User: A lone tryptophan marks the binding site on this target, small ribosomal subunit protein bS6 from the Microgenomates group.

The target sequence is: MNYELTLVLRGDATPAKRKSTADFVEKLVKTFKGSIKKTEDWGKVDLAYEVAKNNSGIFLHFVLELDPAGAKALGEKIRMEEGIIRHLMVRKEKSASA

The starting minibinder is: HEEEESEEEKEELRIAVKIIATMILFFYEDGIDAKKFTITFKDKNGKTITVDVERDGKNFKFTFNGKTRTITIKEFDAKDGMVEYKLN

Structure prediction before any mutation:
Amino acid sequence: MNYELTLVLRGDATPAKRKSTADFVEKLVKTFKGSIKKTEDWGKVDLAYEVAKNNSGIFLHFVLELDPAGAKALGEKIRMEEGIIRHLMVRKEKSASA
Amino acid sequence: HEEEESEEEKEELRIAVKIIATMILFFYEDGIDAKKFTITFKDKNGKTITVDVERDGKNFKFTFNGKTRTITIKEFDAKDGMVEYKLN
Repeated sequence: MNYELTLVLRGDATPAKRKSTADFVEKLVKTFKGSIKKTEDWGKVDLAYEVAKNNSGIFLHFVLELDPAGAKALGEKIRMEEGIIRHLMVRKEKSASA
Repeated sequence: HEEEESEEEKEELRIAVKIIATMILFFYEDGIDAKKFTITFKDKNGKTITVDVERDGKNFKFTFNGKTRTITIKEFDAKDGMVEYKLN
């Protein structure tokens, strides 16, 4: 099955941390018998809501091929990794455009 | 997925994912109920993009390149970070 994984890191994450995080995901995906079809560094995303309230994060995006059990296991490992604030997994089979 | 999306359609999908992740990360987890917010990021060419988003429940409306789209969250499983959405 195809999945789209998005990770959000702290907005001050260094290029080295962004690379090591991507390498971490690559190793896990291989461990779970999957493959990465695409990796994108979406850079910093700034959020503004209400006056004087702002947040930001570094977004990393991966297009994966992985079975559902592997996707669940990947999410469990990601939740344990310090430095990854949140992750979002979208199953591609249903298509985001539908 | 039978037909490859245009670069503009791919960018719209990237924007939709950014909006969803922002909602989950900042609004859902922190209990913030913002009806309007703005995300700012750089596109693949390094151009700064600002997208205004209007939220109505599970619907998020945004405009990109003169086209208005609506994201509808169909299912969300916070435990696994799994989401299903529709882009109209």

How do they fit together?

Model: Every structure and binding effect here is predicted, and none is measured. The binder's helix lies across target W42, F59, L47 and L88, while its strands pair with the target backbone at D46, A48 and M89. Each candidate is compared with the parent, the best design so far.

User: Would the binder replacements F26T and I32Y be a gain or a loss for binding?

Model: Neither one, as predicted, so the parent stays. Helix position 26 trades target L47 and N55 for Y49, V51 and R86, perhaps an even exchange. Loop position 32 keeps touching target Y49.

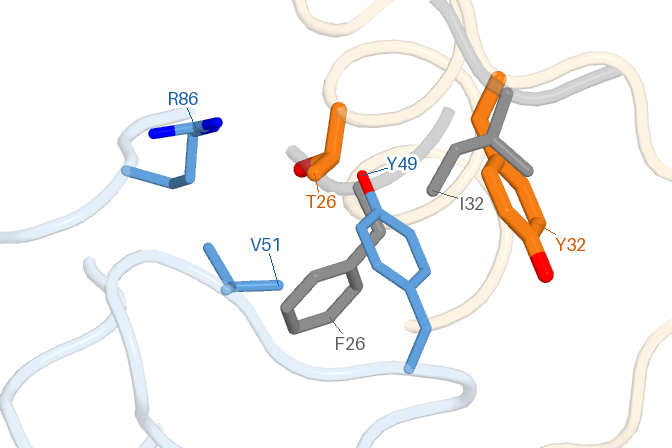
F26T and I32Y near target Y49, V51 and R86, with the old binder laid onto the new pose, old side chains gray, new ones orange and target residues blue. The close-ups each come from a single predicted structure, whose polar contacts are dashed; the text counts only contacts that most of the models share.

User: Does combining T22V, D80N and G81S improve binding, or is it a liability?

Model: It improves predicted binding and becomes the parent. In the helix, valine meets target L47 as threonine does, but without a polar hydroxyl. Binder S81 keeps the backbone pairing with target M89 and adds contact with H87, while loop position 80 loses its bond to that histidine. Better packing may explain the gain, though no replacement is isolated.

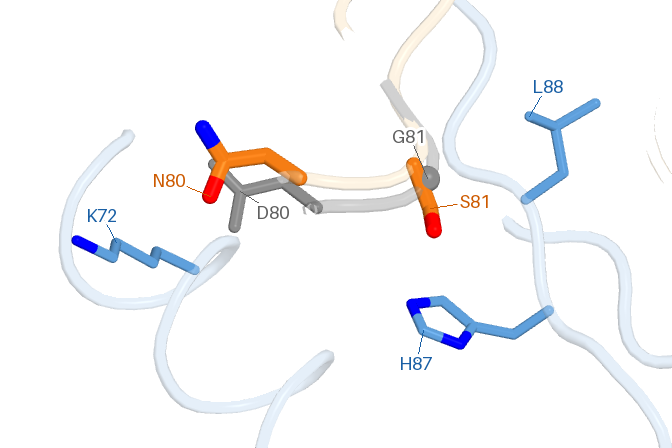
G81S and D80N near target K72, H87 and L88.

User: Characterise the binding outcome of F26L with N80D.

Model: Unchanged binding is predicted, and the parent stands. Leucine contacts target Y49 instead of L47 and N55. Position 80 only grazes the target either way, suggesting that its charge matters little.

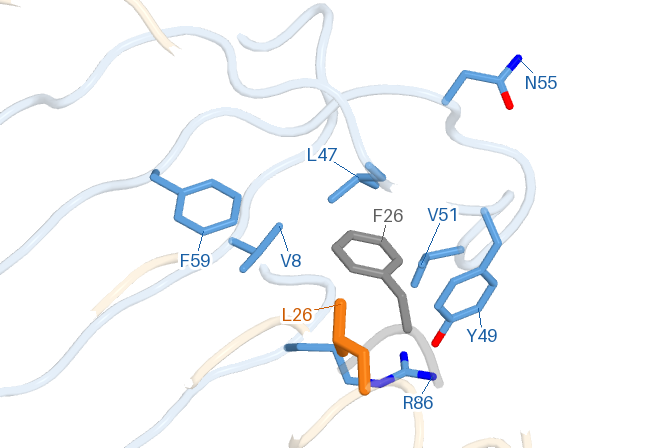
F26L amid target L47, Y49, N55 and R86.

User: Is K18Y with F26Y an upgrade over the parent?

Model: No, it's a predicted sideways move and isn't kept. On the helix, Y18 adds target F59 to W42 and V45, and Y26 adds a hydrogen bond to target N55. Binder R14 loses its salt bridge to target E40, possibly offsetting these additions.

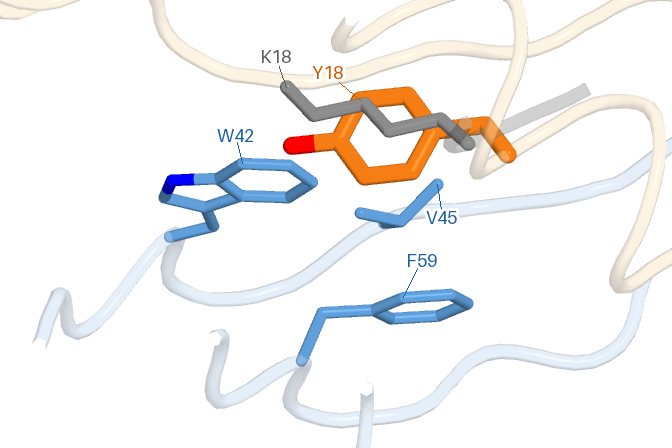
K18Y beside target W42, V45 and F59.

User: Would V17R, I32M and K74Y be a gain or a loss?

Model: A predicted loss, so the parent stays. Helix residue R17 keeps target W42 and gains a salt bridge to E4, but approaches the target's positive K92, a possible cost. Binder M32 still meets target Y49, while binder F27 loses it. Strand position 74 loosens its contact with target E93.

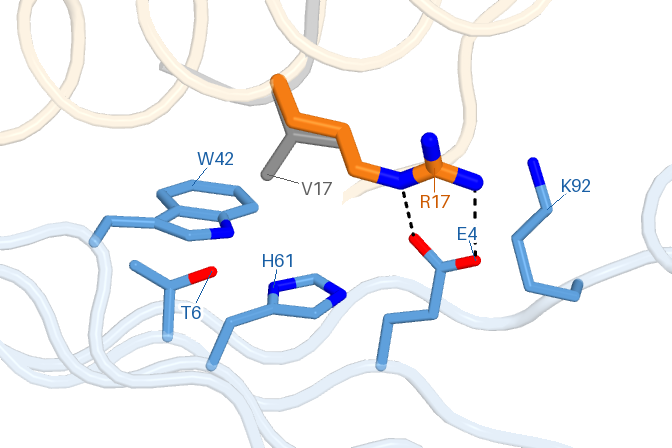
V17R near target E4, W42 and K92.

User: Does F37Y with N80T improve binding, or is it a liability?

Model: Neither; it's modelled as neutral and isn't carried forward. Either ring at strand position 37 rests on target L47, so the hydroxyl seems to add little. Position 80 shifts from brushing target K72 to brushing R79 and H87.

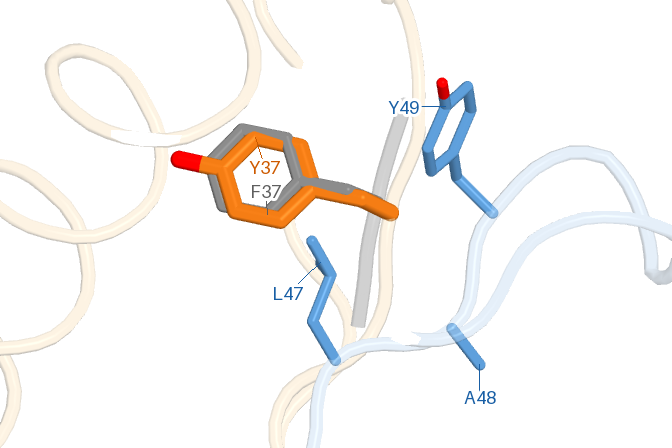
F37Y beside target L47, A48 and Y49.

User: Characterise the outcome of K18T with D30E.

Model: Improved binding is predicted, making this the parent. Threonine keeps target W42 and exchanges V45 for T6, while helix position 30 retains its salt bridge to target R86. Binder K35 and K36 gain backbone hydrogen bonds to target E50, so the pair may help the binder seat better.

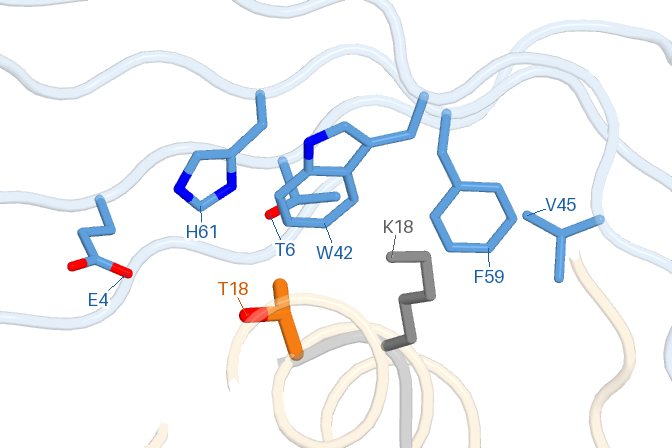
K18T near target T6, W42 and V45.

User: Is L25Y with E75S an upgrade?

Model: Yes, it's a predicted upgrade, and both carry forward. Leucine at helix position 25 only skims target H87 and L88, whereas tyrosine settles against L88. That is a plausible cause, since strand position 75 has no lasting target contact either way, but the effects aren't separated.

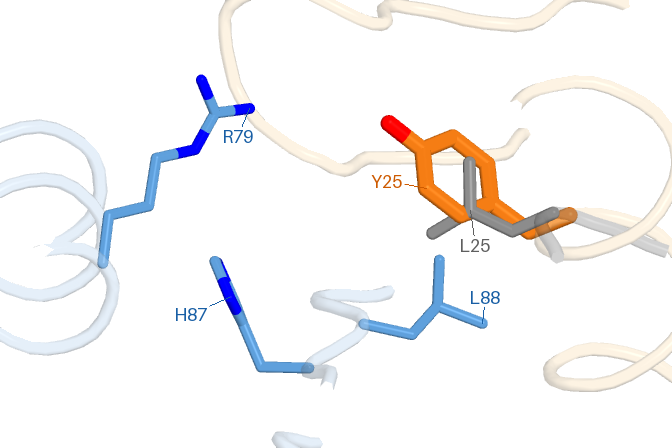
L25Y beside target R79, H87 and L88.

User: Would Y25R with K35P be a gain or a loss?

Model: A loss in computed binding, so neither is kept. Arginine retains target L88 and bonds to the H87 backbone, but may be repelled by nearby target R79. Proline in the loop also gives up the backbone hydrogen bond to target E50.

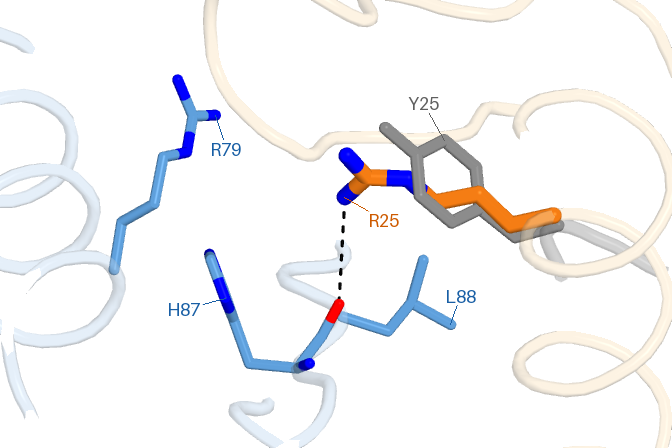
Y25R beside target R79, H87 and L88.

User: Does A21F with V83L improve binding, or is it a liability?

Model: It's a large predicted liability, and the parent stays. Helix position 21 goes from grazing target L88 to contacting T6, V8, F59 and L88. Strand position 83 keeps target L88 and adds backbone bonds to M89 and R91, while binder A78 loses its bond to target R79. The added contacts don't explain the drop, though extra bulk may strain the fit.

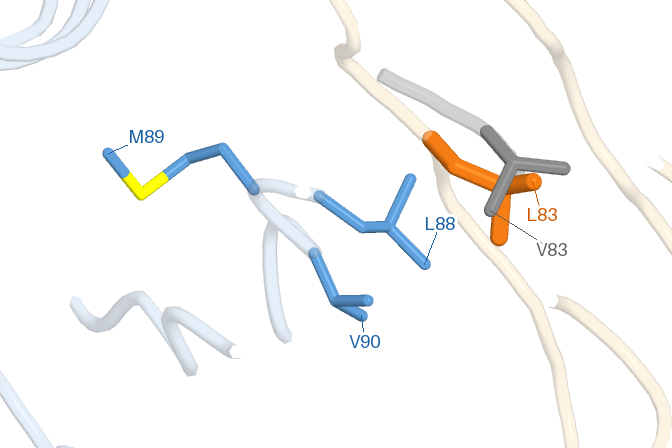
V83L beside target L88, M89 and V90.

User: Characterise the outcome of A21I with Y25A.

Model: Unchanged binding is expected, so the parent remains. Isoleucine meets target L88 more fully, and binder A25 still reaches it. Growth at one helix position may compensate for shrinkage a turn away.

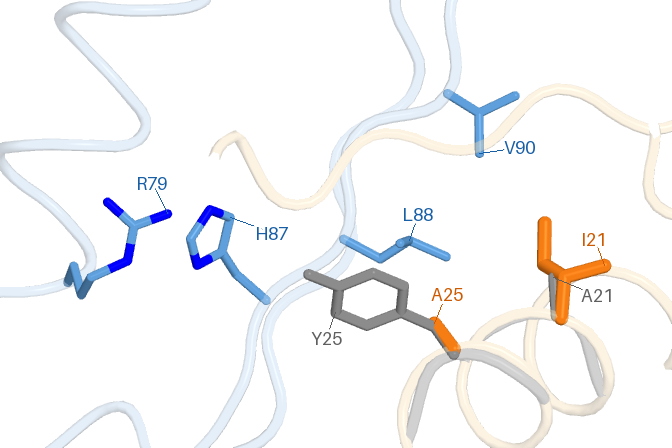
Y25A and A21I near target H87, L88 and V90.

User: Is F26R with I39R an upgrade?

Model: No, it's a steep predicted downgrade and is dropped. Position 26 loses target Y49 and brings a positive charge beside R86, while strand position 39 moves from target L47 to A48. Binder A34 and F37 also lose target Y49. Repulsion and lost hydrophobic cover could both contribute.

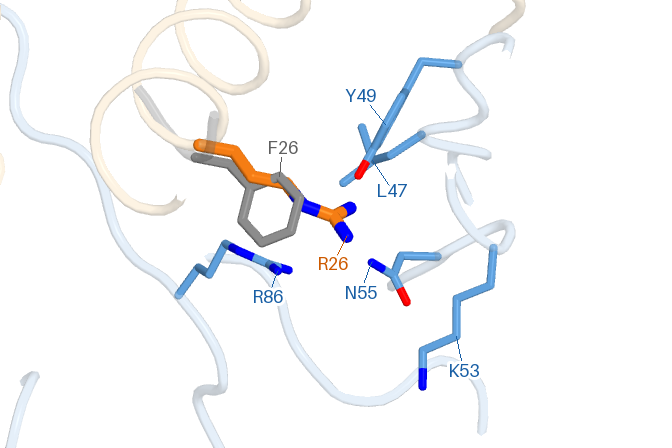
F26R near target L47, Y49 and R86.

User: Would I15P with K79P be a gain or a loss?

Model: A modelled loss, leaving the parent in place. Helix position 15 still touches target W42, and loop position 79 keeps its backbone bond to target R79. These contacts don't account for it, but proline lacks a backbone NH and may disturb the helix.

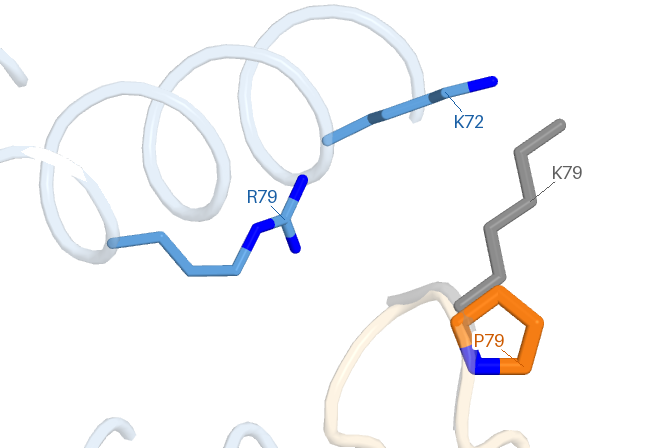
K79P near target K72 and R79.

User: Does D33R with V83A improve binding, or is it a liability?

Model: It improves predicted binding and becomes the parent. Alanine keeps target L88 and gains backbone pairing with M89, while loop position 33 gives up a faint contact with target E50. Binder M23 now reaches target F59, and binder F26 and F27 reach target L47. The smaller side chain may let the helix settle, though removing a negative charge near target E50 could also help.

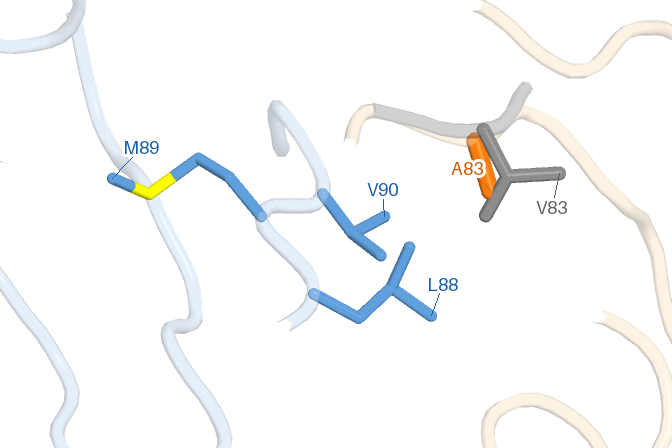
V83A beside target L88, M89 and V90.

User: Characterise the outcome of M23A with F27L.

Model: Impaired binding is predicted, so the parent holds. Alanine keeps target L47 and gains a backbone bond to Y49, but loses F59. Leucine keeps target Y49 but loses L47. Shrinking these helix residues probably leaves the hydrophobic patch less covered.

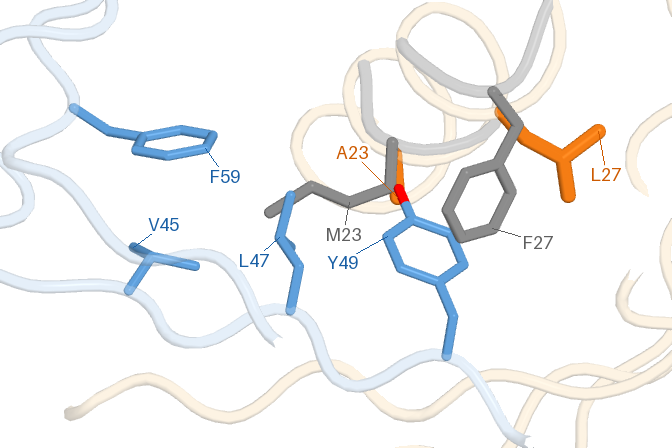
M23A and F27L near target L47, Y49 and F59.

User: Is M23A with E29D an upgrade?

Model: No, it's a large predicted downgrade and isn't kept. Alanine again loses target F59, while the shorter acid at helix position 29 still pairs with target R86. Binder F27 and F37 lose target L47. Methionine's reach seems valuable, although M23A is never tried alone.

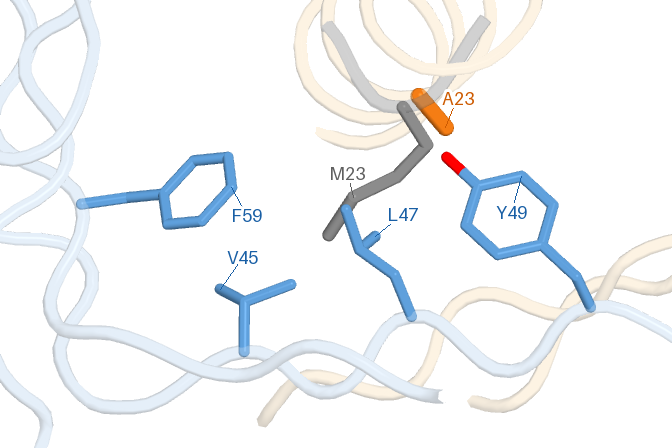
M23A near target V45, L47, Y49 and F59.

User: Would R14K, N80I and M82L be a gain or a loss?

Model: A heavy predicted loss, so the parent stays. Helix position 14 switches its salt bridge from target E40 to E4. Binder I80 leans on target K72, and strand residue L82 adds target Y3 and R91 to M89. Meanwhile binder F26 and F27 lose target L47, which may outweigh those additions.

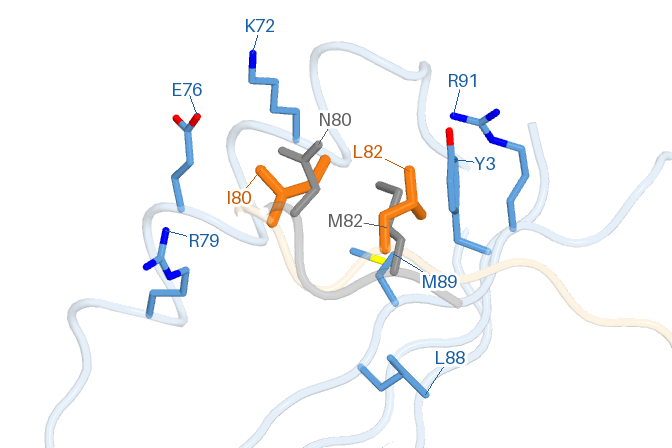
M82L and N80I near target Y3, K72, M89 and R91.

User: Does combining F41Y, A83M and Y85R improve binding, or is it a liability?

Model: It's a severe predicted liability and is set aside. These strand positions keep target V45, L88 and V90 respectively, and binder R85 gains a salt bridge to target E4 while nearing the like-charged K92. Binder M23 loses target F59, and binder F27 loses target L47. Bulk at position 83 may unseat the helix, but the causes aren't separated.

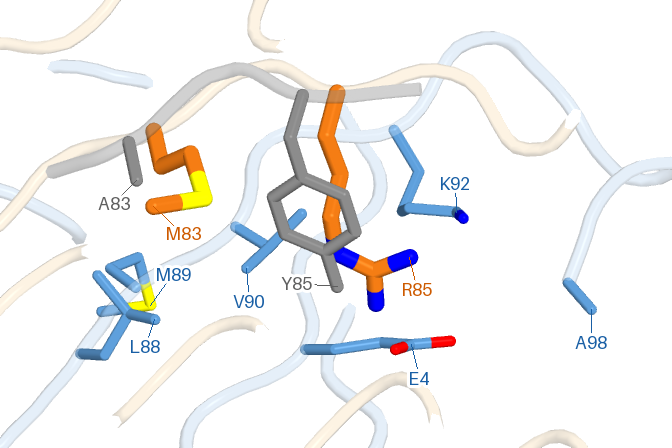
A83M and Y85R near target E4, L88, V90 and K92.

User: Which design is best overall?

Model: The one carrying K18T, T22V, L25Y, D30E, D33R, E75S, D80N, G81S and V83A, which is predicted to bind far better than the start, with a confidently modelled interface.

Its sequence is: HEEEESEEEKEELRIAVTIIAVMIYFFYEEGIRAKKFTITFKDKNGKTITVDVERDGKNFKFTFNGKTRTITIKSFDAKNSMAEYKLN

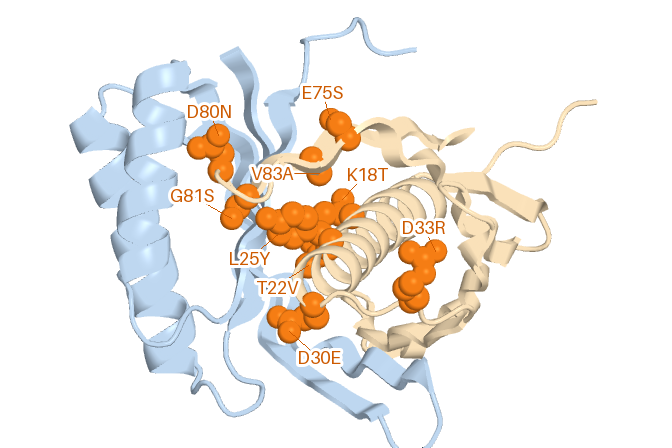
The whole final complex, with the target pale blue, the binder pale orange and side chains that differ from the start as orange spheres.

User: What does this target want from a binder?

Model: The predictions favor a largely hydrophobic helix face. Binder I15, T18 and I19 cover target W42; binder V22 and Y25 meet target L88; and binder M23, F26 and F27, helped by F37, cover the target's L47, Y49 and F59 patch. A long nonpolar side chain seems useful at position 23, whereas 26 accepts several uncharged ones. Acids at binder 29 and 30 complement target R86.

Alongside the helix, they favor backbone pairing, from binder T38 and T40 to target A48 and D46, and from the small binder residues S81 and A83 to target M89.

They disfavor arginine near target R79, R86 or K92, proline in the helix, bulk at binder 83, and new contacts that come at the expense of covering target L47 and Y49. Because the replacements come in groups, each of these preferences remains an inference.